# Side-chain swaps in a minibinder against a Neglectibacter Hpt domain-containing protein

The target is an Hpt domain-containing protein from Neglectibacter, possibly a single domain of it: MDLKSCYTAFGGDYEEVLGRLYSEKLVKKFLLKFLEDKSFEAMVQAWKEGNGEEAFRMAHTLKGVCQNLGIARLGASGAKLSDLFRGGTIPPESGAVIAAAEEEYAQTRQAIETYRAETENL

The starting design is a 72-residue minibinder: MSLKEIVEKLAELMRVEAEKISDPSRREQVQGVLDLIYFFLRQSDDDDDDDEEVFEDVADVLWRVFQKFFAD

Co-folded model of the target and the binder:
Amino acid sequence: MDLKSCYTAFGGDYEEVLGRLYSEKLVKKFLLKFLEDKSFEAMVQAWKEGNGEEAFRMAHTLKGVCQNLGIARLGASGAKLSDLFRGGTIPPESGAVIAAAEEEYAQTRQAIETYRAETENL
Amino acid sequence: MSLKEIVEKLAELMRVEAEKISDPSRREQVQGVLDLIYFFLRQSDDDDDDDEEVFEDVADVLWRVFQKFFAD
């Protein structure tokens, strides 16, 4: 799997991030750092605890990280969750949006992990 | 001063200059690149040799951004 195919797999915009960084090497390096980002897990944990203010902060962080890295599909879910949690609220529909975002997050991580494993074995 | 610290200082100087860009589209393009660089720096380890090589490439990105958006 090459880097562009990795972006296709998680519904990303490879050309956008390449245009920012001018280098596939940098896009690869920055994308791999996403595996260390904890904002999604922190957002879900805050949502489970009923902490709408923390859930908002983490959704907003996730949105920004995804937008800057070209992780477009998950980033759109992050933006939606950020809007839902704004003002510290947890609307009833949040659970459905979280469930969809969990699937997108798993797909994103799996694609990046597969890419990393294939490039590290070469 | 480490290459990471140099890059951090260059990025901060450019962030200050980016606020002076009047065209919102150009300003947002510069800010998006800087936000990515901060995301990377926040998660980078000074002692990682692989990260050190990347800091040189990040400095090149900052220079290219400077040339594109600030040089006449």
């Amino acid at each position: 799997m090459d880097l562009k195919s990795c972006y296709t797999a998680f519904g990303g915009d490879y050309e956008e991030v390449l245009g920012r960084l001018y280098s596939e090497k940098l896009v690869k390096k920055f994308l791999l750092k996403f595996l260390e980002d904890k904002s999604f897990e922190a957002m879900v944990q805050a949502w489970k605890e009923g902490n709408g203010e923390e859930a908002f902060r983490m959704a907003h962080t996730l949105k920004g990280v995804c937008q800057n890295l070209g992780i477009a599909r998950l980033g759109a879910s992050g933006a939606k969750l950020s809007d839902l949690f704004r003002g510290g609220t947890i609307p009833p529909e949040s659970g459905a949006v979280i469930a969809a975002a969990e699937e997108e997050y798993a797909q994103t991580r799996q694609a990046i992990e597969t890419y990393r494993a294939e490039t590290e074995n070469l | 001063m480490s290459l990471k610290e140099i890059v951090e200082k260059l990025a901060e100087l450019m962030r200050v200059e980016a606020e002076k860009i009047s065209d919102p589209s150009r300003r947002e393009q510069v800010q998006g690149v800087l936000d990515l660089i901060y995301f990377f720096l926040r998660q980078s380890d000074d002692d990682d040799d692989d990260d050190e090589e990347v800091f040189e490439d990040v400095a090149d990105v900052l220079w290219r951004v400077f040339q594109k958006f600030f040089a006449d």

The site on the target is mostly helical. L21, L26, F30, V65 and L69 provide nonpolar surface, accompanied by the basic residues R20, K25, K29 and K33, the polar N68, and the loop residues Y22 and D37. The binder meets this surface with its second and third helices. Helix 2 presents V33, L36, F39, F40 and Q43, while helix 3 presents D51, V54, D57, V58 and R64.

All structures and outcomes described here come from computational predictions of the complex, and none has been measured. Each round applies one or more swaps to the baseline, the best design up to that point, and is compared with it.

## 1. F40L

F40L is predicted to impair binding severely. In the baseline, F40 on binder helix 2 lies against target F30 and the neighboring K29 and K33. Leucine is still hydrophobic, but it is smaller and lacks a flat aromatic face, and the variant yields no reliable model of the complex. The ring may be needed to fill the space beside target F30 and the lysine chains. The starting design remains the baseline.

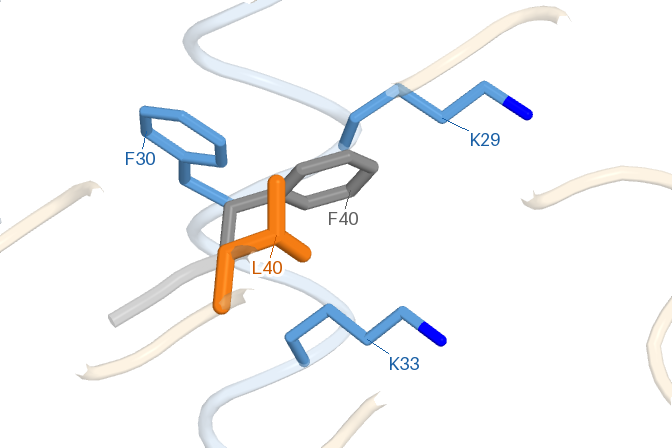
F40L is shown with target K29, F30 and K33, with the old side chain in gray, the new one in orange and target residues in blue. Throughout, dashed lines are the polar contacts of just the one model drawn; only those that persist from model to model count as bonds in the text.

## 2. R64P

The R64P mutant shows diminished predicted binding. R64, on binder helix 3, rests against target Y22, and proline keeps that contact, so the contacts alone do not explain the loss. Proline lacks a backbone amide hydrogen and tends to distort a helix, which is a plausible cause. The swap is dropped.

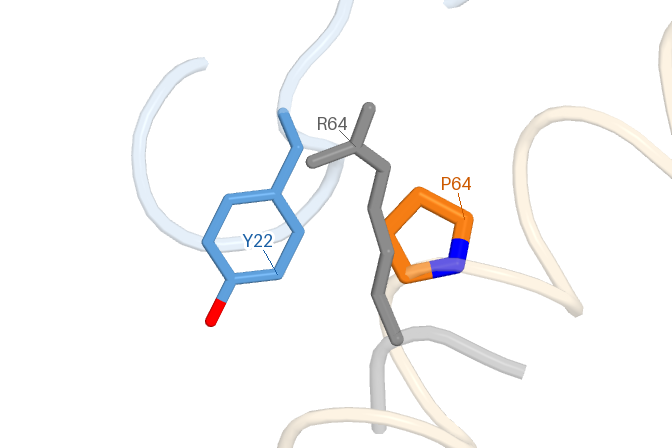
R64P is shown with target Y22.

## 3. V33S/R64V

With V33S/R64V applied, binding to the target is predicted to be reduced. In the baseline, binder V33 on helix 2 contacts target R20, and binder R64 contacts target Y22. Serine offers less nonpolar surface than valine, while valine has far less reach than arginine. The variant cannot be placed on the target with confidence, and the loss cannot be assigned to either swap alone. Neither is kept.

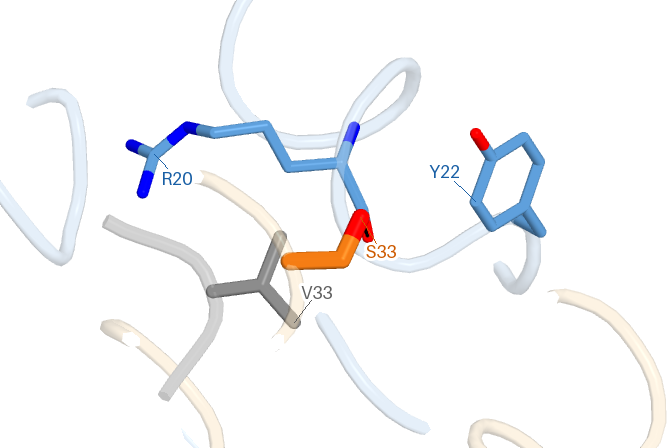
V33S is shown with target R20 and Y22.

## 4. E53L/K68Y

In simulations of the complex, the E53L/K68Y variant is predicted to bind less favorably than the baseline. Both positions lie on binder helix 3, at the margin of the interface. E53 only grazes target K25, as does the leucine that replaces it. Binder K68 lightly touches target Y22, whereas tyrosine there finds no consistent partner. Losing a negative charge near K25 may contribute, but such faint contacts say little about the cause. The baseline is unchanged.

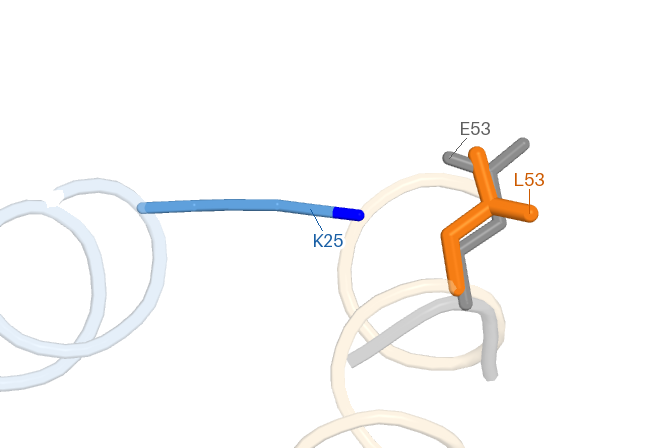
E53L is shown with target K25.

## 5. V61L

Introducing V61L into the binder raises its predicted affinity for the target. V61, on helix 3, sits near target R20, L21, Y22 and L26 but scarcely reaches them. Leucine extends farther from the backbone and settles against L21, Y22 and L26. The gain likely comes from filling a loosely packed hydrophobic space, and leucine also suits a helix better than valine does. V61L joins the baseline.

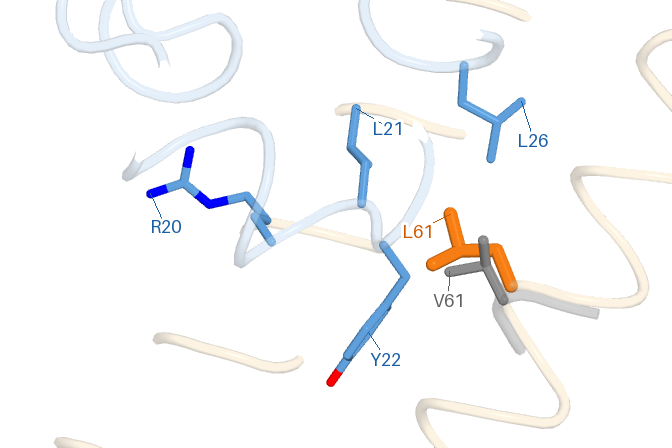
V61L is shown with target R20, L21, Y22 and L26.

## 6. F39Y/E53A

F39Y/E53A is expected to weaken binding. F39, on binder helix 2, spans target K33, D37, V65 and L69. Tyrosine forms a hydrogen bond to D37 and stays against D37 and V65, but gives up K33 and L69. Binder E53, which in the present baseline forms a salt bridge with target K25, becomes an alanine with no lasting contact. Either the lost packing or the lost charge pair could account for the decline, and both swaps are discarded.

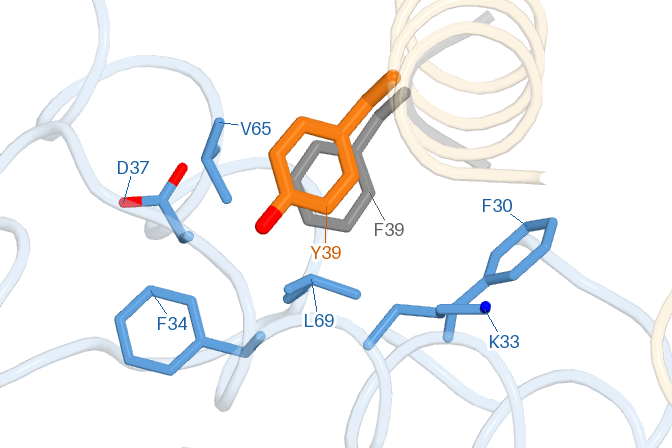
F39Y is shown with target F30, K33, F34, D37, V65 and L69.

## 7. L36M

For the L36M mutant, computed binding is diminished. L36, on binder helix 2, sits among target L21, F30, N68 and L69, and methionine touches the same residues. The contacts therefore leave the result unexplained. One possibility is that a flexible, unbranched chain fits this hollow less snugly than leucine. L36 stays.

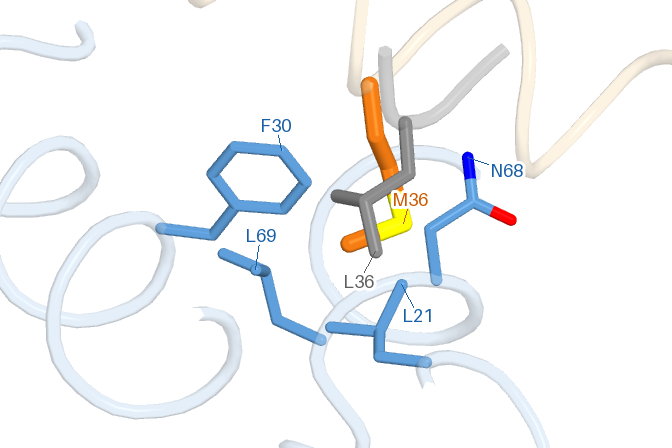
L36M is shown with target L21, F30, N68 and L69.

## 8. G32Y

With G32Y in place, modelled binding is reduced. G32, on binder helix 2, makes only glancing contact with target N68. Tyrosine reaches target R20 and N68 and forms a hydrogen bond to the N68 backbone, but binder V33 loses its own contact with R20. The bulky ring may disturb the neighboring fit by more than its new interactions repay. The swap is not retained.

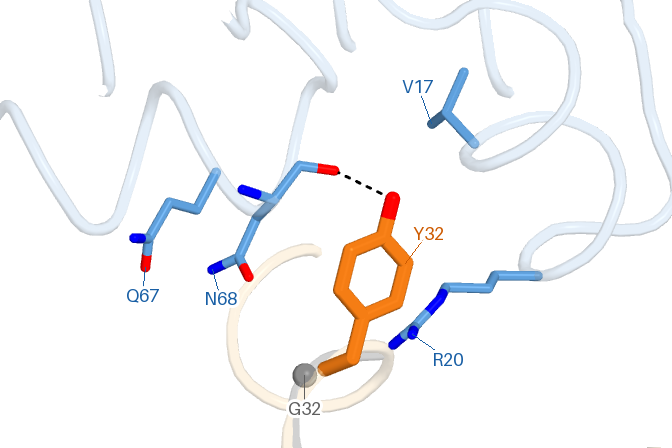
G32Y is shown with target V17, R20, Q67 and N68.

## 9. V33F

The V33F variant is predicted to bind less favorably than the baseline. Phenylalanine at this helix 2 position contacts target L21 in place of R20, and the interface rearranges around it. Binder L36 gains target R20, binder I37 gains target F30, and binder V65 gains target Y22. Meanwhile, binder D57 comes away from target L26 and binder R64 from target Y22. These scattered changes suggest that the larger side chain shifts the binder into a poorer seat. V33 stays.

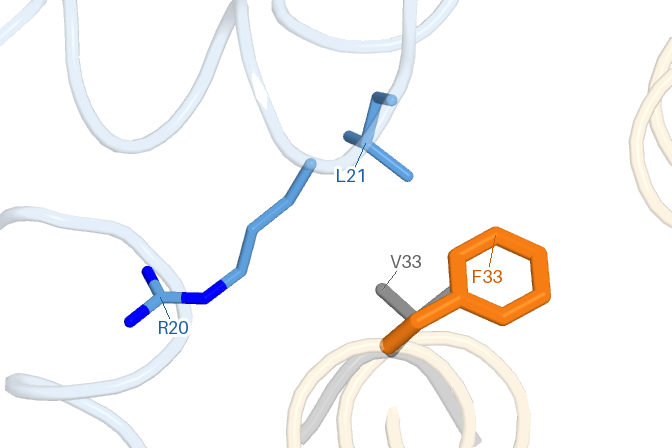
V33F is shown with target R20 and L21.

## 10. G32T/V33K

Introducing G32T/V33K sharply lowers the predicted affinity. In the baseline, these adjacent helix 2 residues lie near target N68 and against target R20, respectively. No dependable bound arrangement emerges for the variant, so its contacts cannot be read. Threonine adds a branched side chain where there was none, and lysine would bring a positive charge close to R20. Either or both may be responsible, and neither is carried forward.

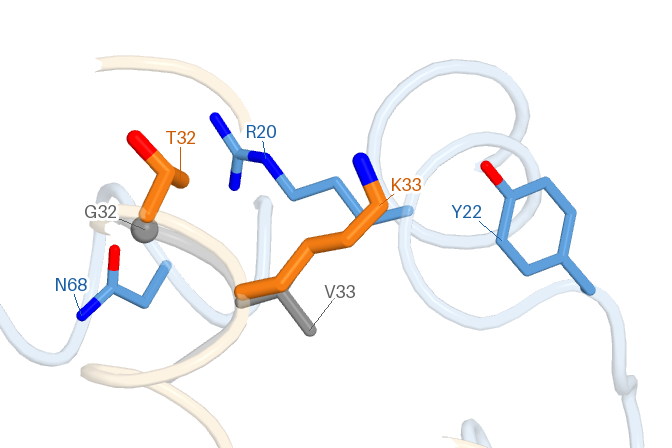
V33K and G32T are shown with target R20, Y22 and N68.

## 11. L36I

L36I is predicted to impair binding. Isoleucine keeps target F30, N68 and L69 but no longer reaches target L21, and a new contact between binder F39 and target F34 does not make up the difference. Isoleucine matches leucine in size but branches closer to the backbone. Together with L36M, this suggests that the position depends on the shape of leucine as well as its hydrophobicity. The baseline keeps L36.

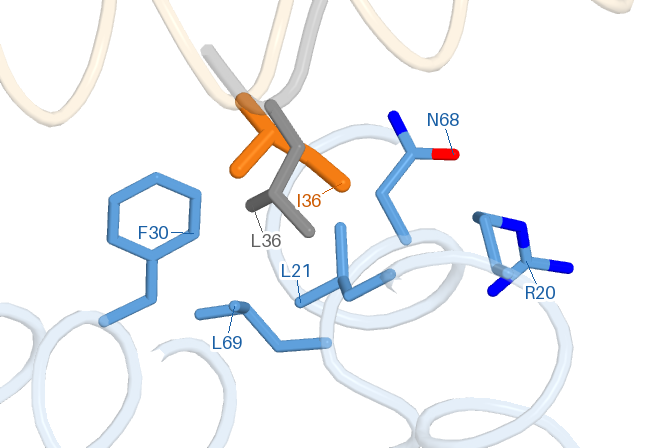
L36I is shown with target R20, L21, F30, N68 and L69.

## 12. Q43L

The Q43L mutant shows enhanced predicted binding. Q43, on binder helix 2, touches target E36, forms a hydrogen bond to the backbone of target D37, and uses its own backbone to bond with target K33. Leucine loses the bond to D37, keeps the one to K33, and lies against K33, E36 and D37. Elsewhere, binder L36 gains target R20, binder F39 gains target F34, and binder K68 forms a hydrogen bond to target Y22.

Charged side chains have nonpolar carbons near their base, and covering these may be worth more than the lost hydrogen bond. Q43L joins V61L in the baseline.

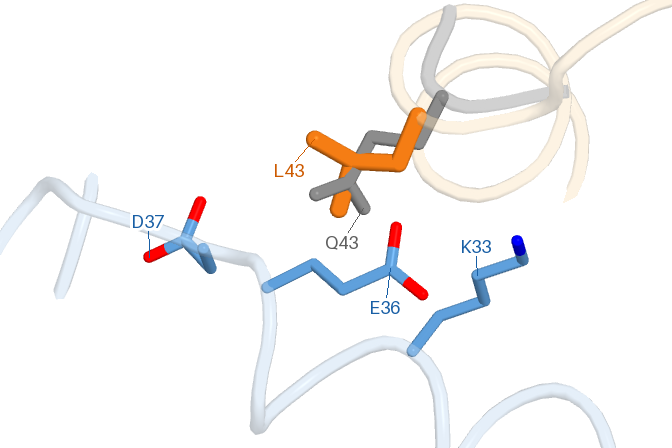
Q43L is shown with target K33, E36 and D37.

## 13. R64K

With R64K applied, predicted binding is essentially maintained. Lysine rests against target Y22 just as arginine does. Both side chains are long, positively charged and comfortable in a helix, which may explain why this swap is tolerated where proline is not. With no clear gain, the baseline keeps R64.

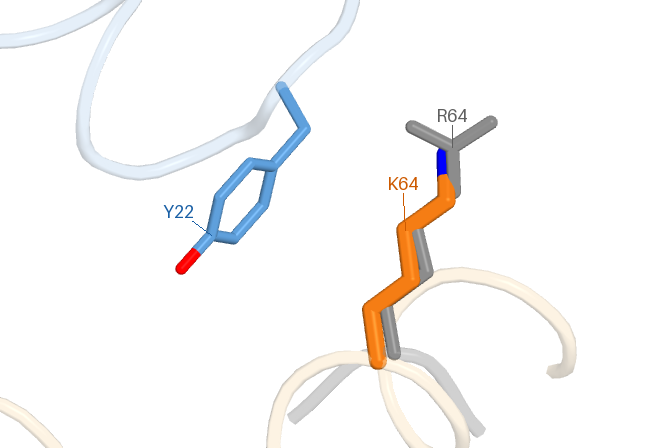
R64K is shown with target Y22.

## 14. L43N

In simulations, the L43N variant is predicted to bind less favorably than the baseline. Asparagine preserves the backbone hydrogen bond and the packing with target K33, but loses target E36 and D37. Since leucine outperforms both glutamine and asparagine here, nonpolar surface appears more useful at this position than an amide group. L43 is retained.

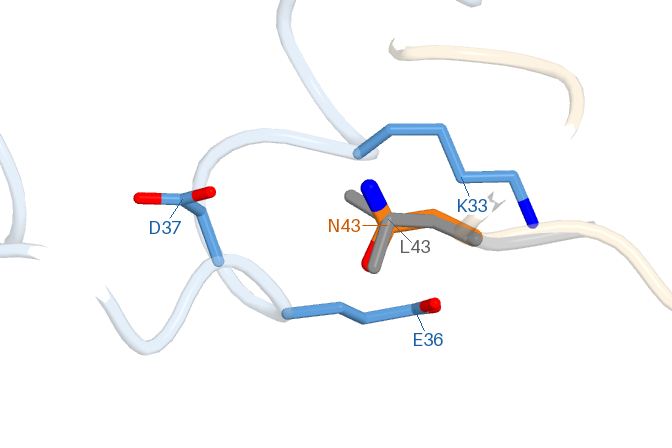
L43N is shown with target K33, E36 and D37.

## 15. D50E/E53D

Introducing D50E/E53D leaves the predicted affinity about the same. Both swaps preserve negative charge on binder helix 3. D50 brushes target K29 and E53 forms a salt bridge with target K25, whereas neither replacement holds a persistent contact. Binder F39 also loses target F34. The neutral result suggests that this particular salt bridge is dispensable, at least when the local charge is preserved. The baseline is unchanged.

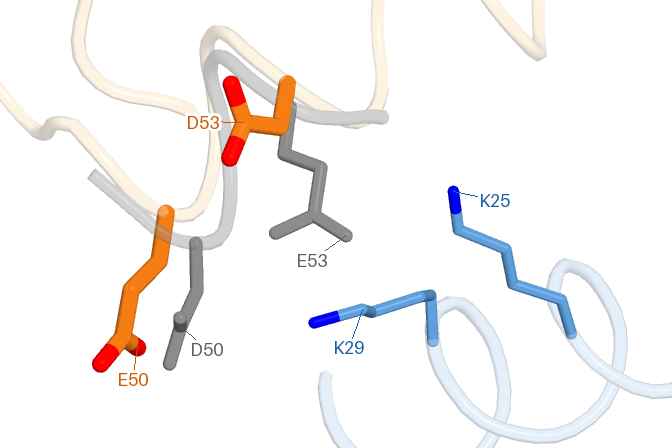
E53D and D50E are shown with target K25 and K29.

## 16. D35Y/V58I

D35Y/V58I is predicted to improve binding. D35, on binder helix 2, hardly meets target N68, whereas tyrosine lies across target G64, V65 and N68. Because glycine has no side chain, G64 may leave room for a ring to approach the target helix closely. On binder helix 3, isoleucine keeps the contact that V58 makes with target F30 and adds a little nonpolar bulk. The tyrosine makes the more visible change, but neither swap is tested alone, so the gain belongs to the pair. Both enter the baseline.

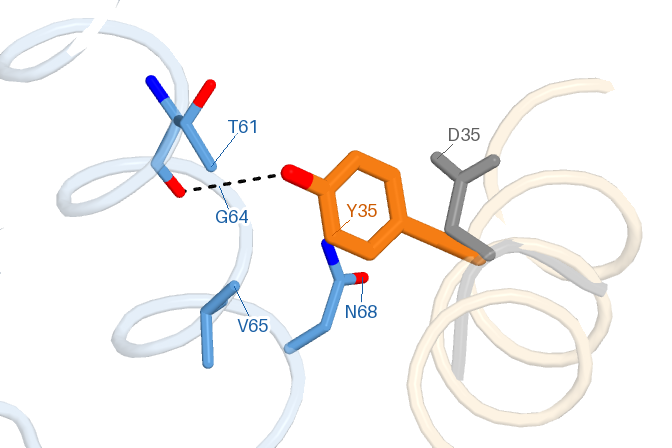
D35Y is shown with target T61, G64, V65 and N68.

## 17. F39Y

For the F39Y mutant, predicted binding is diminished. Tested here without E53A, tyrosine again forms a hydrogen bond to target D37 and contacts D37 and V65, while losing target K33, F34 and L69. In addition, binder R42 loses its salt bridge with D37, and binder L43 loses target E36 and D37. The hydroxyl may draw the ring out of its hydrophobic seat and compete with R42 for D37. F39 stays.

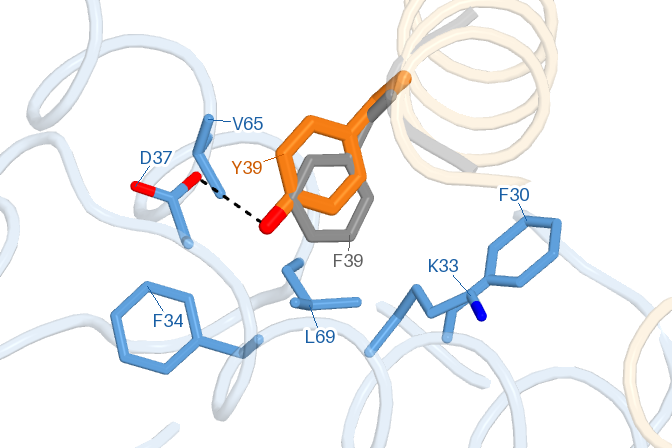
F39Y is shown with target F30, K33, F34, D37, V65 and L69.

## 18. R64K

With R64K applied to the current baseline, binding is again expected to be roughly maintained. Binder R64 now forms a hydrogen bond to the backbone of target Y22 in addition to resting against that residue. Lysine keeps only the packing, which suggests that the hydrogen bond contributes little. R64 is retained.

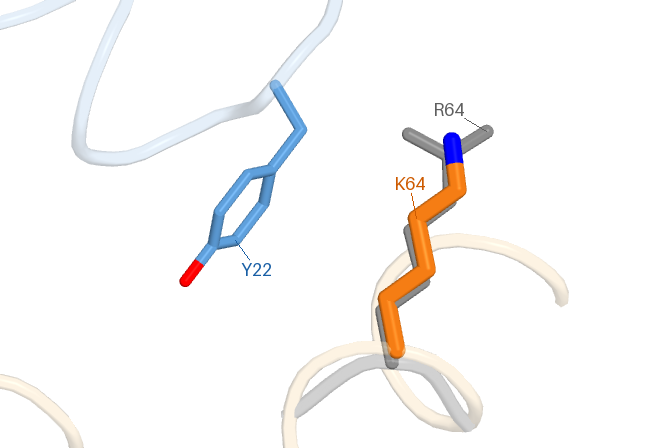
R64K is shown with target Y22.

## The best design and what the target favors

The best design is the baseline from round 16, which carries D35Y/Q43L/V58I/V61L. It ranks far above the starting design in predicted binding, and its interface is modelled with confidence.

Its sequence is: MSLKEIVEKLAELMRVEAEKISDPSRREQVQGVLYLIYFFLRLSDDDDDDDEEVFEDIADLLWRVFQKFFAD

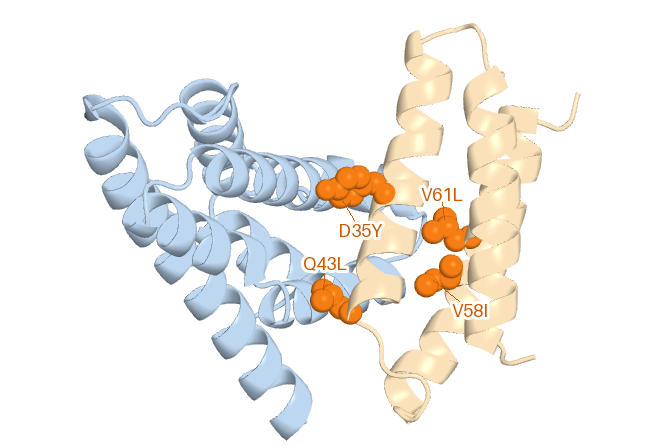
The final complex is shown with the target in pale blue, the binder in pale orange, and side chains that differ from the start as orange spheres.

The predictions favor a closely fitted hydrophobic center on binder helix 2. L36 sits among target L21, F30, N68 and L69, F39 spans target K33, F34, D37, V65 and L69, and F40 covers target F30 and K33. Even conservative swaps fare worse here: methionine or isoleucine at 36, tyrosine at 39 and especially leucine at 40.

Around this center, the predictions favor added nonpolar surface. Leucine suits binder position 61, against target L21, Y22 and L26, and position 43, against target K33, E36 and D37. Binder Y35, over target G64, V65 and N68, and binder I58, against target F30, are supported as a pair.

At the rim, the modelled complex pairs binder D51 with target K33, binder E53 and D57 with target K25, and binder R42 with target D37. Of these binder residues only E53 is varied, always alongside another swap, and the variant that keeps it acidic holds up best. Binder position 64 accepts either arginine or lysine beside target Y22.

The predictions disfavor bulky rings at binder positions 32 and 33, proline in helix 3 at position 64, and hydrogen bonds gained at the expense of existing packing.